# Mutations in a minibinder against a DUF3775 protein

The target is a DUF3775 domain-containing protein from Alphaproteobacteria.

Target sequence: MATVTYVRTIKFVAEILEEDPELLQAIVSNDDNLSYGSIISVYTGDDESVTALTDDGMDELEQMLKDARRSPQEWNDFLDSFVDDQLLVARIRAKSTR

Starting binder: SSEEEFRELIEKFEERGFQVLAETENYALLANIEGEGKYQAIVFDRDGDEFYVEAFDSEEEAREVQESPELRRERLEAFEEYVEERR

This is the structural model for those sequences.
């Protein structure tokens, strides 16, 4: 019996969730942030791949972001905890203080 | 997405040893039995946004899909239904 997995690219997930694709890519680049098996690399060429999420991974990420956005304090704590790229964090914070 | 981007993605998979088994206006089904993606079939949409990946337990299972037009059509139709139901 074959194993079947349906996945969506991070770019497409960001479009669906109306989130910054760079933010989502940063979150999923550390696979400890999501449940095992939620993040799939689809190899599209020699040393080329796209990162994608299963349905469960997308649902988990959506809930994580909803929880993080409940207050400015929770959002800042989330960025500090889940995003390693400090330049990206600074850019996202500047945009969010609008 | 453009027709060119769809063709480029198909070509990239073909360079990895995948063979095109079926194609519609919006979807492509490819399989690899002998290359680096051994015992896999992949279906993707024109925009490269969604993928269906099937990893077979054996070469024989993968070859059955490669050699059966009915099994190929079944995979494309299942993926089409999945994508349209979720969009």
């Amino acid at each position: 019996m074959a194993t079947v997995t349906y996945v969506r690219t991070i770019k497409f997930v960001a479009e669906i969730l109306e989130e910054d694709p760079e933010l989502l890519q940063a979150i999923v680049s550390n696979d400890d942030n999501l449940s095992y098996g939620s993040i799939i690399s689809v190899y599209t060429g020699d040393d080329e791949s796209v990162t994608a999420l299963t349905d469960d991974g997308m649902d988990e990420l959506e809930q994580m972001l909803k929880d993080a956005r409940r207050s400015p304090q929770e959002w800042n704590d989330f960025l500090d905890s889940f995003v390693d790229d400090q330049l990206l964090v600074a850019r996202i914070r500047a945009k969010s203080t609008r | 997405s453009s027709e060119e981007e769809f063709r480029e993605l198909i070509e990239k998979f073909e360079e990895r040893g995948f063979q095109v088994l079926a194609e519609t206006e919006n979807y492509a089904l490819l399989a690899n039995i002998e290359g680096e993606g051994k015992y896999q079939a992949i279906v993707f949409d024109r925009d490269g946004d969604e993928f269906y990946v099937e990893a077979f337990d054996s070469e024989e299972e993968a070859r059955e899909v490669q050699e059966s037009p009915e099994l190929r059509r079944e995979r494309l139709e299942a993926f089409e239904e999945y994508v349209e139901e979720r969009r």

Every structure and effect described here is computed rather than measured.

## 1. Lys12 to Asp

Changing the binder's Lys12 to Asp makes predicted affinity fall sharply. In the first helix, the lysine rests against target Thr44 and forms a salt bridge with target Glu48. The mutant cannot be placed reliably, but its reversed charge would plausibly repel Glu48. The starting binder remains the current lead.

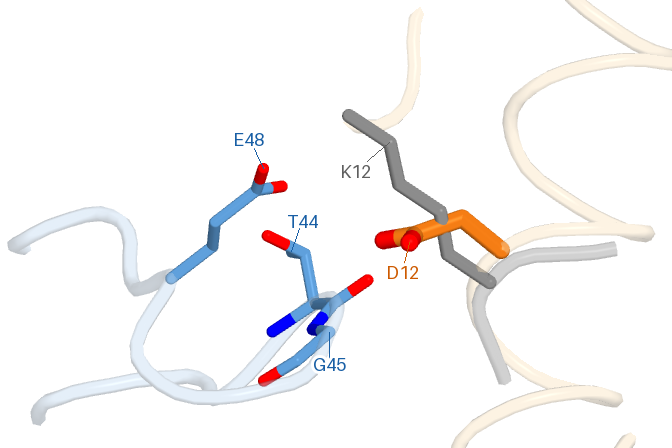
Lys12 to Asp, overlaid on the earlier pose, with the old side chain gray, the new one orange and target Thr44, Gly45 and Glu48 blue. Each close-up shows one of several predicted models, with close polar atoms joined by dashes; the description keeps to bonds found in a majority of the models.

## 2. Asp57 to Ser

With Asp57 changed to Ser, the binder is predicted to bind worse. This loop aspartate lies against target Met1 and hydrogen-bonds to its backbone. The shorter serine may not maintain that contact, although the mutant's pose is uncertain.

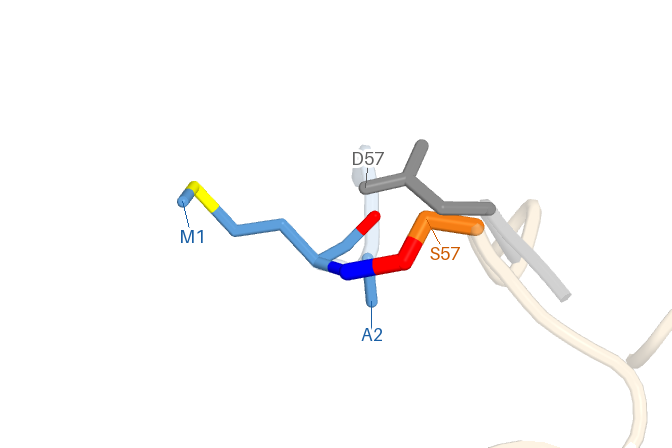
Asp57 to Ser, with target Met1 and Ala2.

## 3. Gly48 to Asn

The binder mutation Gly48 to Asn brings a large fall in predicted affinity. The loop glycine only grazes target Thr9, and the mutant has no dependable pose, so contacts do not explain the loss. The loop may need a backbone conformation that glycine adopts more easily.

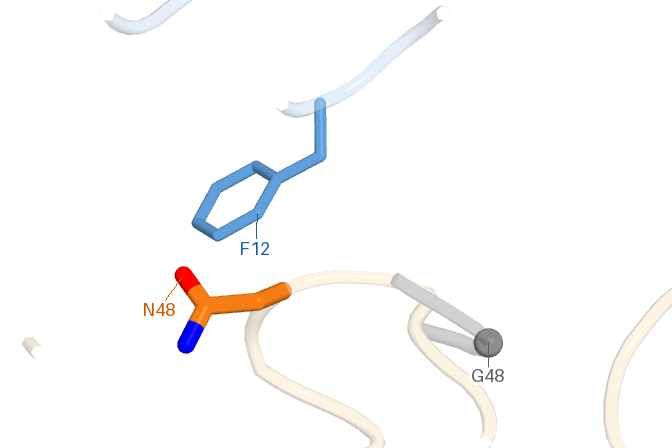
Gly48 to Asn, overlaid on the earlier pose, with target Phe12.

## 4. Tyr82 to Ile

When the binder's Tyr82 becomes Ile, predicted affinity falls. From the third helix, the tyrosine meets target Tyr6 and Asp55 and hydrogen-bonds to the latter. Isoleucine has neither ring nor hydroxyl, a likely cause of the loss, though its placement is unresolved.

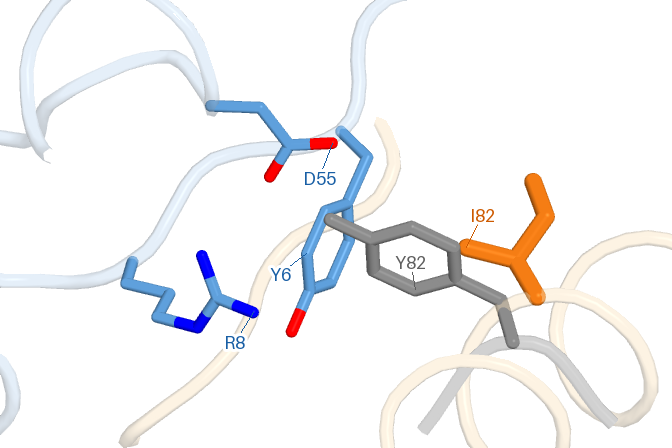
Tyr82 to Ile, with target Tyr6, Arg8 and Asp55.

## 5. Glu50 to Trp

The Glu50 to Trp mutant is predicted to bind far better. On the binder's fourth strand, glutamate contacts target Arg8 and Phe12, forming a salt bridge with the arginine. Tryptophan keeps both neighbours without that bridge, while binder Phe13 loses contact with target Tyr43. A broad aromatic ring suits both a phenyl ring and arginine's flat, cationic group, which probably outweighs the lost charge pair. This mutant becomes the current lead.

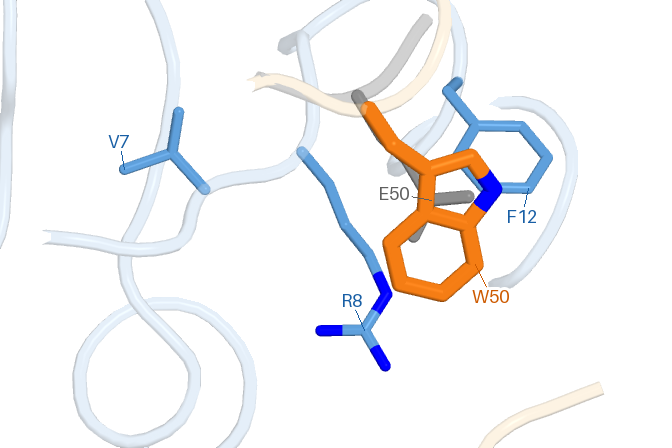
Glu50 to Trp, with target Val7, Arg8 and Phe12.

## 6. Glu61 to Trp

Mutating the binder's Glu61 to Trp lowers predicted affinity. The glutamate, in the second helix, hydrogen-bonds to the backbone of target Met1, whereas tryptophan finds no lasting contact. Its bulk may be a poor fit beside the end of the target chain.

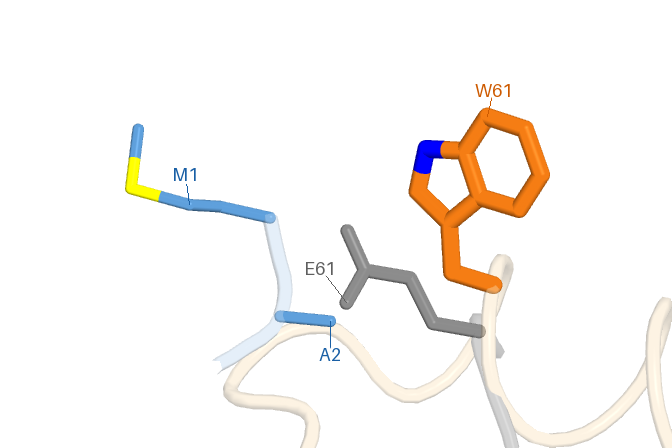
Glu61 to Trp, with target Met1 and Ala2.

## 7. Arg86 to Leu

A binder carrying Arg86 to Leu is predicted to bind much worse. The third-helix arginine forms a salt bridge with target Asp55, despite lying near the positive charge of target Arg8. Leucine merely brushes Arg8, and binder Tyr82 also stops packing against Asp55. The bridge appears to be worth more than relief from the nearby like charge.

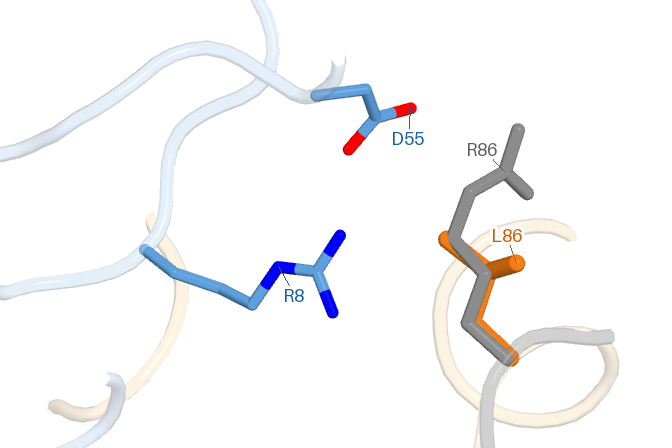
Arg86 to Leu, with target Arg8 and Asp55.

## 8. Lys12 to Met and Asp57 to Gly

Together, the binder mutations Lys12 to Met and Asp57 to Gly make predicted affinity fall steeply. Methionine lies against target Thr44 but cannot replace the salt bridge to target Glu48, and binder Leu9 loses its contact with Thr44. Glycine gives up the hydrogen bond to target Met1 and only skims Met1 and Ala2. Either mutation, or both, could be responsible.

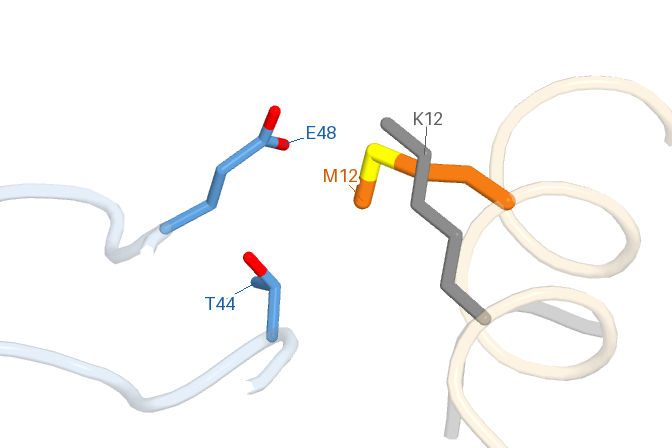
Lys12 to Met, with target Thr44 and Glu48.

## 9. Glu54 to Val and Ala78 to Tyr

The mutant combining Glu54 to Val and Ala78 to Tyr is predicted to bind far worse. In the current lead, Glu54 on the fourth strand rests against target Ala2 and Val4, while Ala78 in the third helix scarcely reaches target Tyr6. A tyrosine might crowd that space, but no trustworthy pose emerges and the two effects cannot be separated.

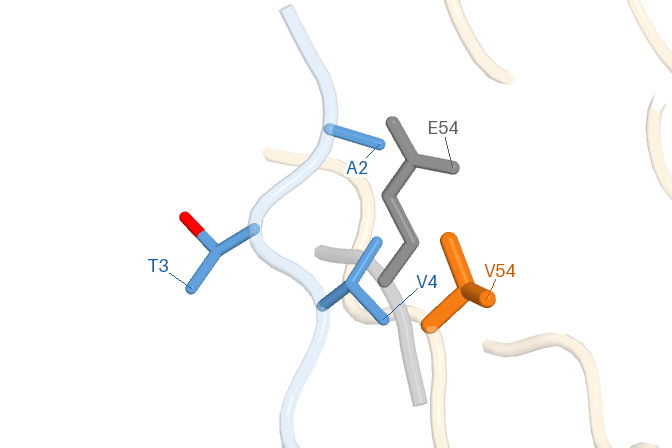
Glu54 to Val, with target Ala2, Thr3 and Val4.

## 10. Trp50 to Pro

On changing the binder's Trp50 to Pro, predicted affinity drops greatly. The aromatic surface that meets target Arg8 and Phe12 is gone, and the complex is no longer well defined. Proline also restricts the backbone and lacks an amide hydrogen, so it may distort the strand that pairs with the target.

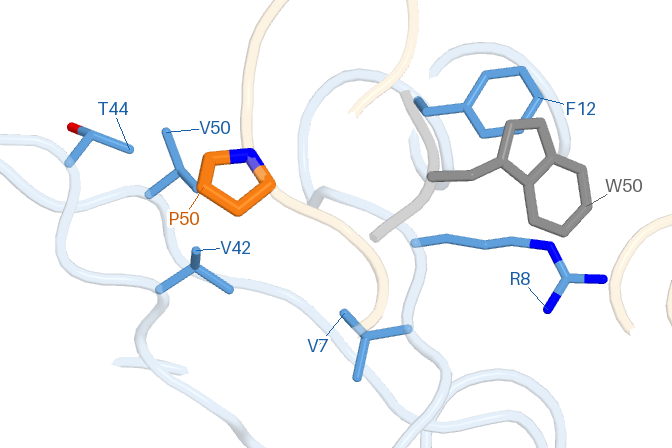
Trp50 to Pro, overlaid on the earlier pose, with target Val7, Arg8, Phe12, Val42, Thr44 and Val50.

## 11. Asp49 to Ser and Glu54 to Arg

With Asp49 to Ser and Glu54 to Arg, the binder is predicted to bind much worse. Its loop residue Asp49 makes a backbone hydrogen bond with target Thr9 and touches target Phe12, while its Glu54 meets target Ala2 and Val4. Both acidic groups disappear, but the mutant's arrangement is too uncertain to show which change matters.

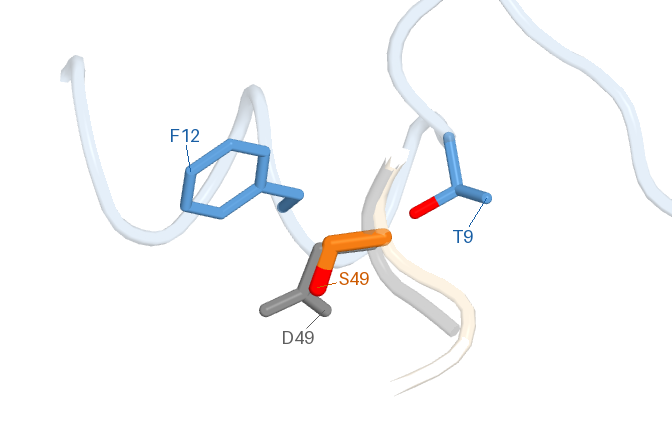
Asp49 to Ser, with target Thr9 and Phe12.

## 12. Val53 to Ile

When the binder's Val53 becomes Ile, predicted affinity rises. Both residues make the same backbone hydrogen bond from the fourth strand to target Thr5, and elsewhere binder Glu61 loses its bond to target Met1. Isoleucine is slightly larger and also suits a strand, but the contacts leave the gain unexplained. The mutation is carried forward in the current lead.

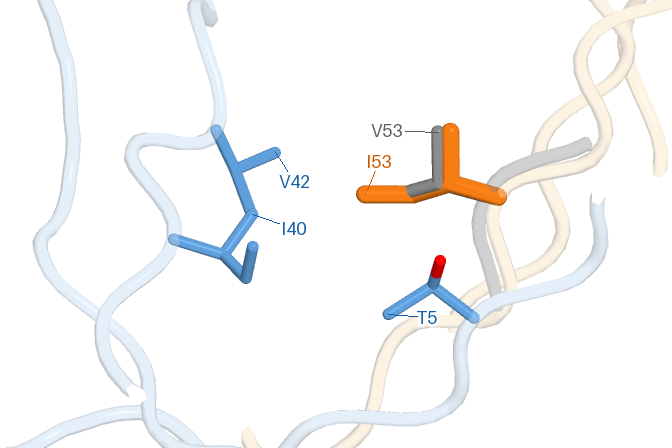
Val53 to Ile, with target Thr5, Ile40 and Val42.

## 13. Asp57 to Phe

The Asp57 to Phe mutant is predicted to bind worse. Phenylalanine still lies against target Met1 and hydrogen-bonds to it backbone to backbone. Binder Phe56 gains contact with target Ala2, and binder Glu61 touches and bonds to Met1, but binder Tyr82 no longer packs against target Asp55. Added contacts need not add up to a gain. Taken with the serine mutant, this suggests that the loop prefers a carboxylate here.

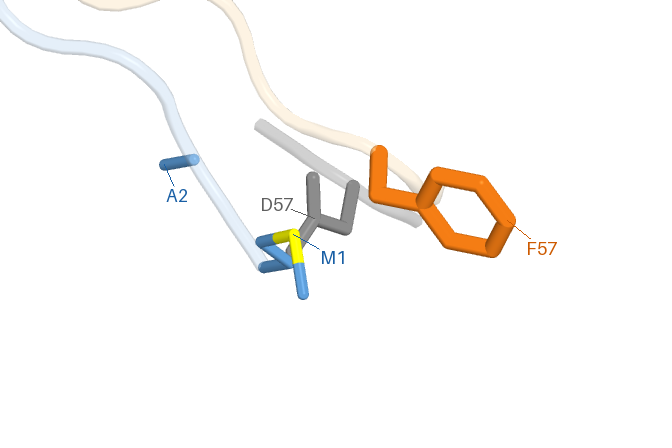
Asp57 to Phe, with target Met1 and Ala2.

## 14. Trp50 to Phe and Tyr52 to Arg

Pairing Trp50 to Phe with Tyr52 to Arg in the binder's fourth strand raises predicted affinity. Phenylalanine preserves the aromatic contact with target Arg8 and Phe12. Arginine lies along target Val4 and Tyr6, as the tyrosine does, and adds a hydrogen bond to Tyr6. Binder Glu61 also regains its bond to target Met1, and binder Arg86 settles against target Arg8. The new bond to Tyr6 may help, but neither mutation is tested alone. Both pass into the current lead.

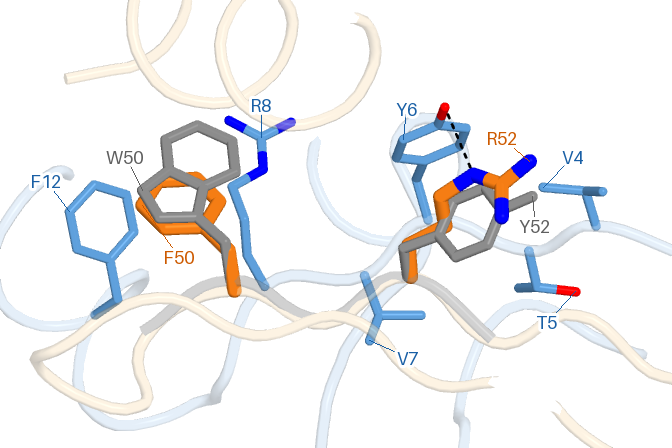
Trp50 to Phe and Tyr52 to Arg, with target Val4, Thr5, Tyr6, Val7, Arg8 and Phe12.

## 15. Ile53 to Asn

Changing the binder's Ile53 to Asn leaves predicted affinity about level. The backbone hydrogen bond to target Thr5 persists. Since a polar side chain does about as well, hydrophobicity alone is unlikely to explain isoleucine's advantage over valine. The current lead keeps Ile53.

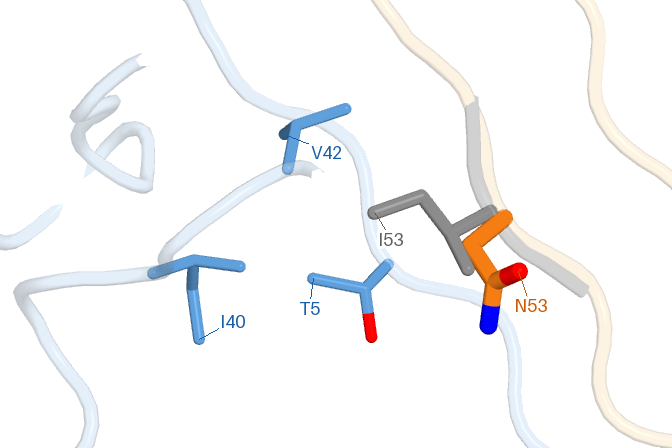
Ile53 to Asn, with target Thr5, Ile40 and Val42.

## 16. Phe13 to Leu and Glu61 to Lys

A binder with Phe13 to Leu and Glu61 to Lys is predicted to bind about as well as the current lead. In the first helix, phenylalanine's packing against target Thr44 gives way to glancing contact with Tyr43 and Thr44. Lysine hardly reaches target Met1 and loses the glutamate's hydrogen bond. New contacts may compensate: binder Lys12 and Ile53 pack against target Glu48 and Val42 respectively, and binder Asp57 bonds to Met1 backbone to backbone. Neither mutation is retained.

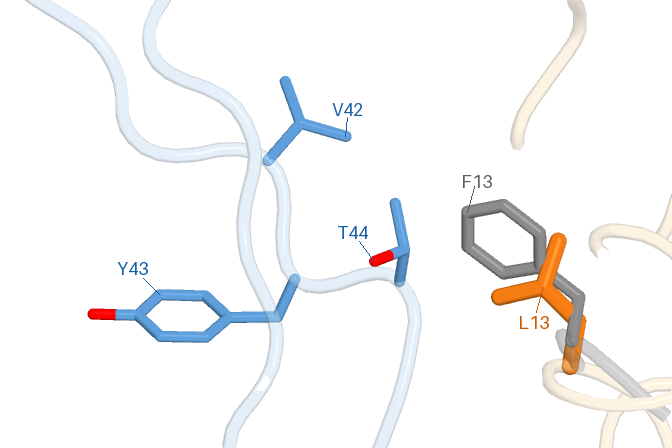
Phe13 to Leu, with target Val42, Tyr43 and Thr44.

## 17. Arg87 to Leu

After the binder mutation Arg87 to Leu, predicted affinity is essentially unchanged. Leucine sits against target Phe12, which arginine only brushes. A contact from the potentially mobile end of the chain may contribute little, and the mutation is not kept.

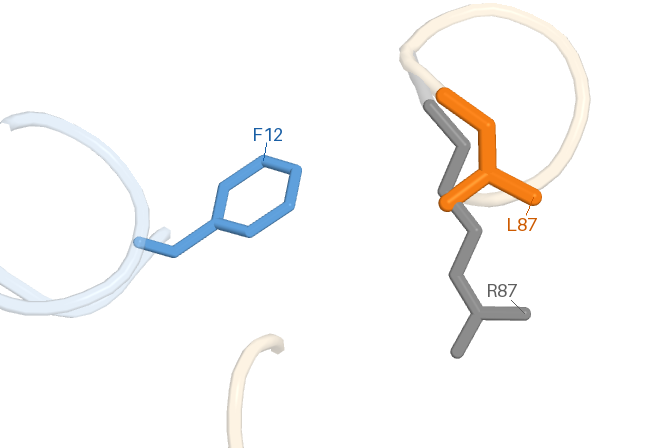
Arg87 to Leu, with target Phe12.

## The resulting binder and the target's preferences

The best design is mutant 14, which is predicted to bind far better than the starting binder. It differs by Glu50 to Phe, Tyr52 to Arg and Val53 to Ile.

Final binder: SSEEEFRELIEKFEERGFQVLAETENYALLANIEGEGKYQAIVFDRDGDFFRIEAFDSEEEAREVQESPELRRERLEAFEEYVEERR

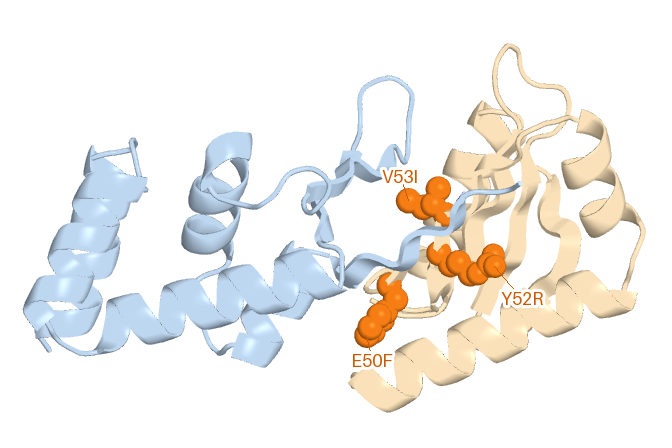
The final complex, with the target pale blue, the binder pale orange and side chains that differ from the start as orange spheres.

The predictions favor a binder that pairs a strand with the target's N-terminal strand. Backbone hydrogen bonds join binder positions 49, 51, 53 and 55 to target Thr9, Val7, Thr5 and Thr3. Along this stretch, binder position 50 does best with an aromatic ring against target Arg8 and Phe12. Arginine at 52 is favored in combination with Phe50, and isoleucine at 53 is preferred to valine, with asparagine about equal to isoleucine.

Around the strand, the predictions favor keeping the binder's polar anchors: Lys12 opposite target Glu48, Tyr82 and Arg86 at target Asp55, and Asp57 beside target Met1. They also favor glycine at binder position 48. They disfavor removing or reversing the anchoring charges, proline at 50 and tryptophan at 61. Both double mutants that replace binder Glu54 fare poorly, though its own role is not isolated. Extra hydrophobic bulk is rewarded only selectively, with no predicted benefit at binder positions 57, 61 or 87.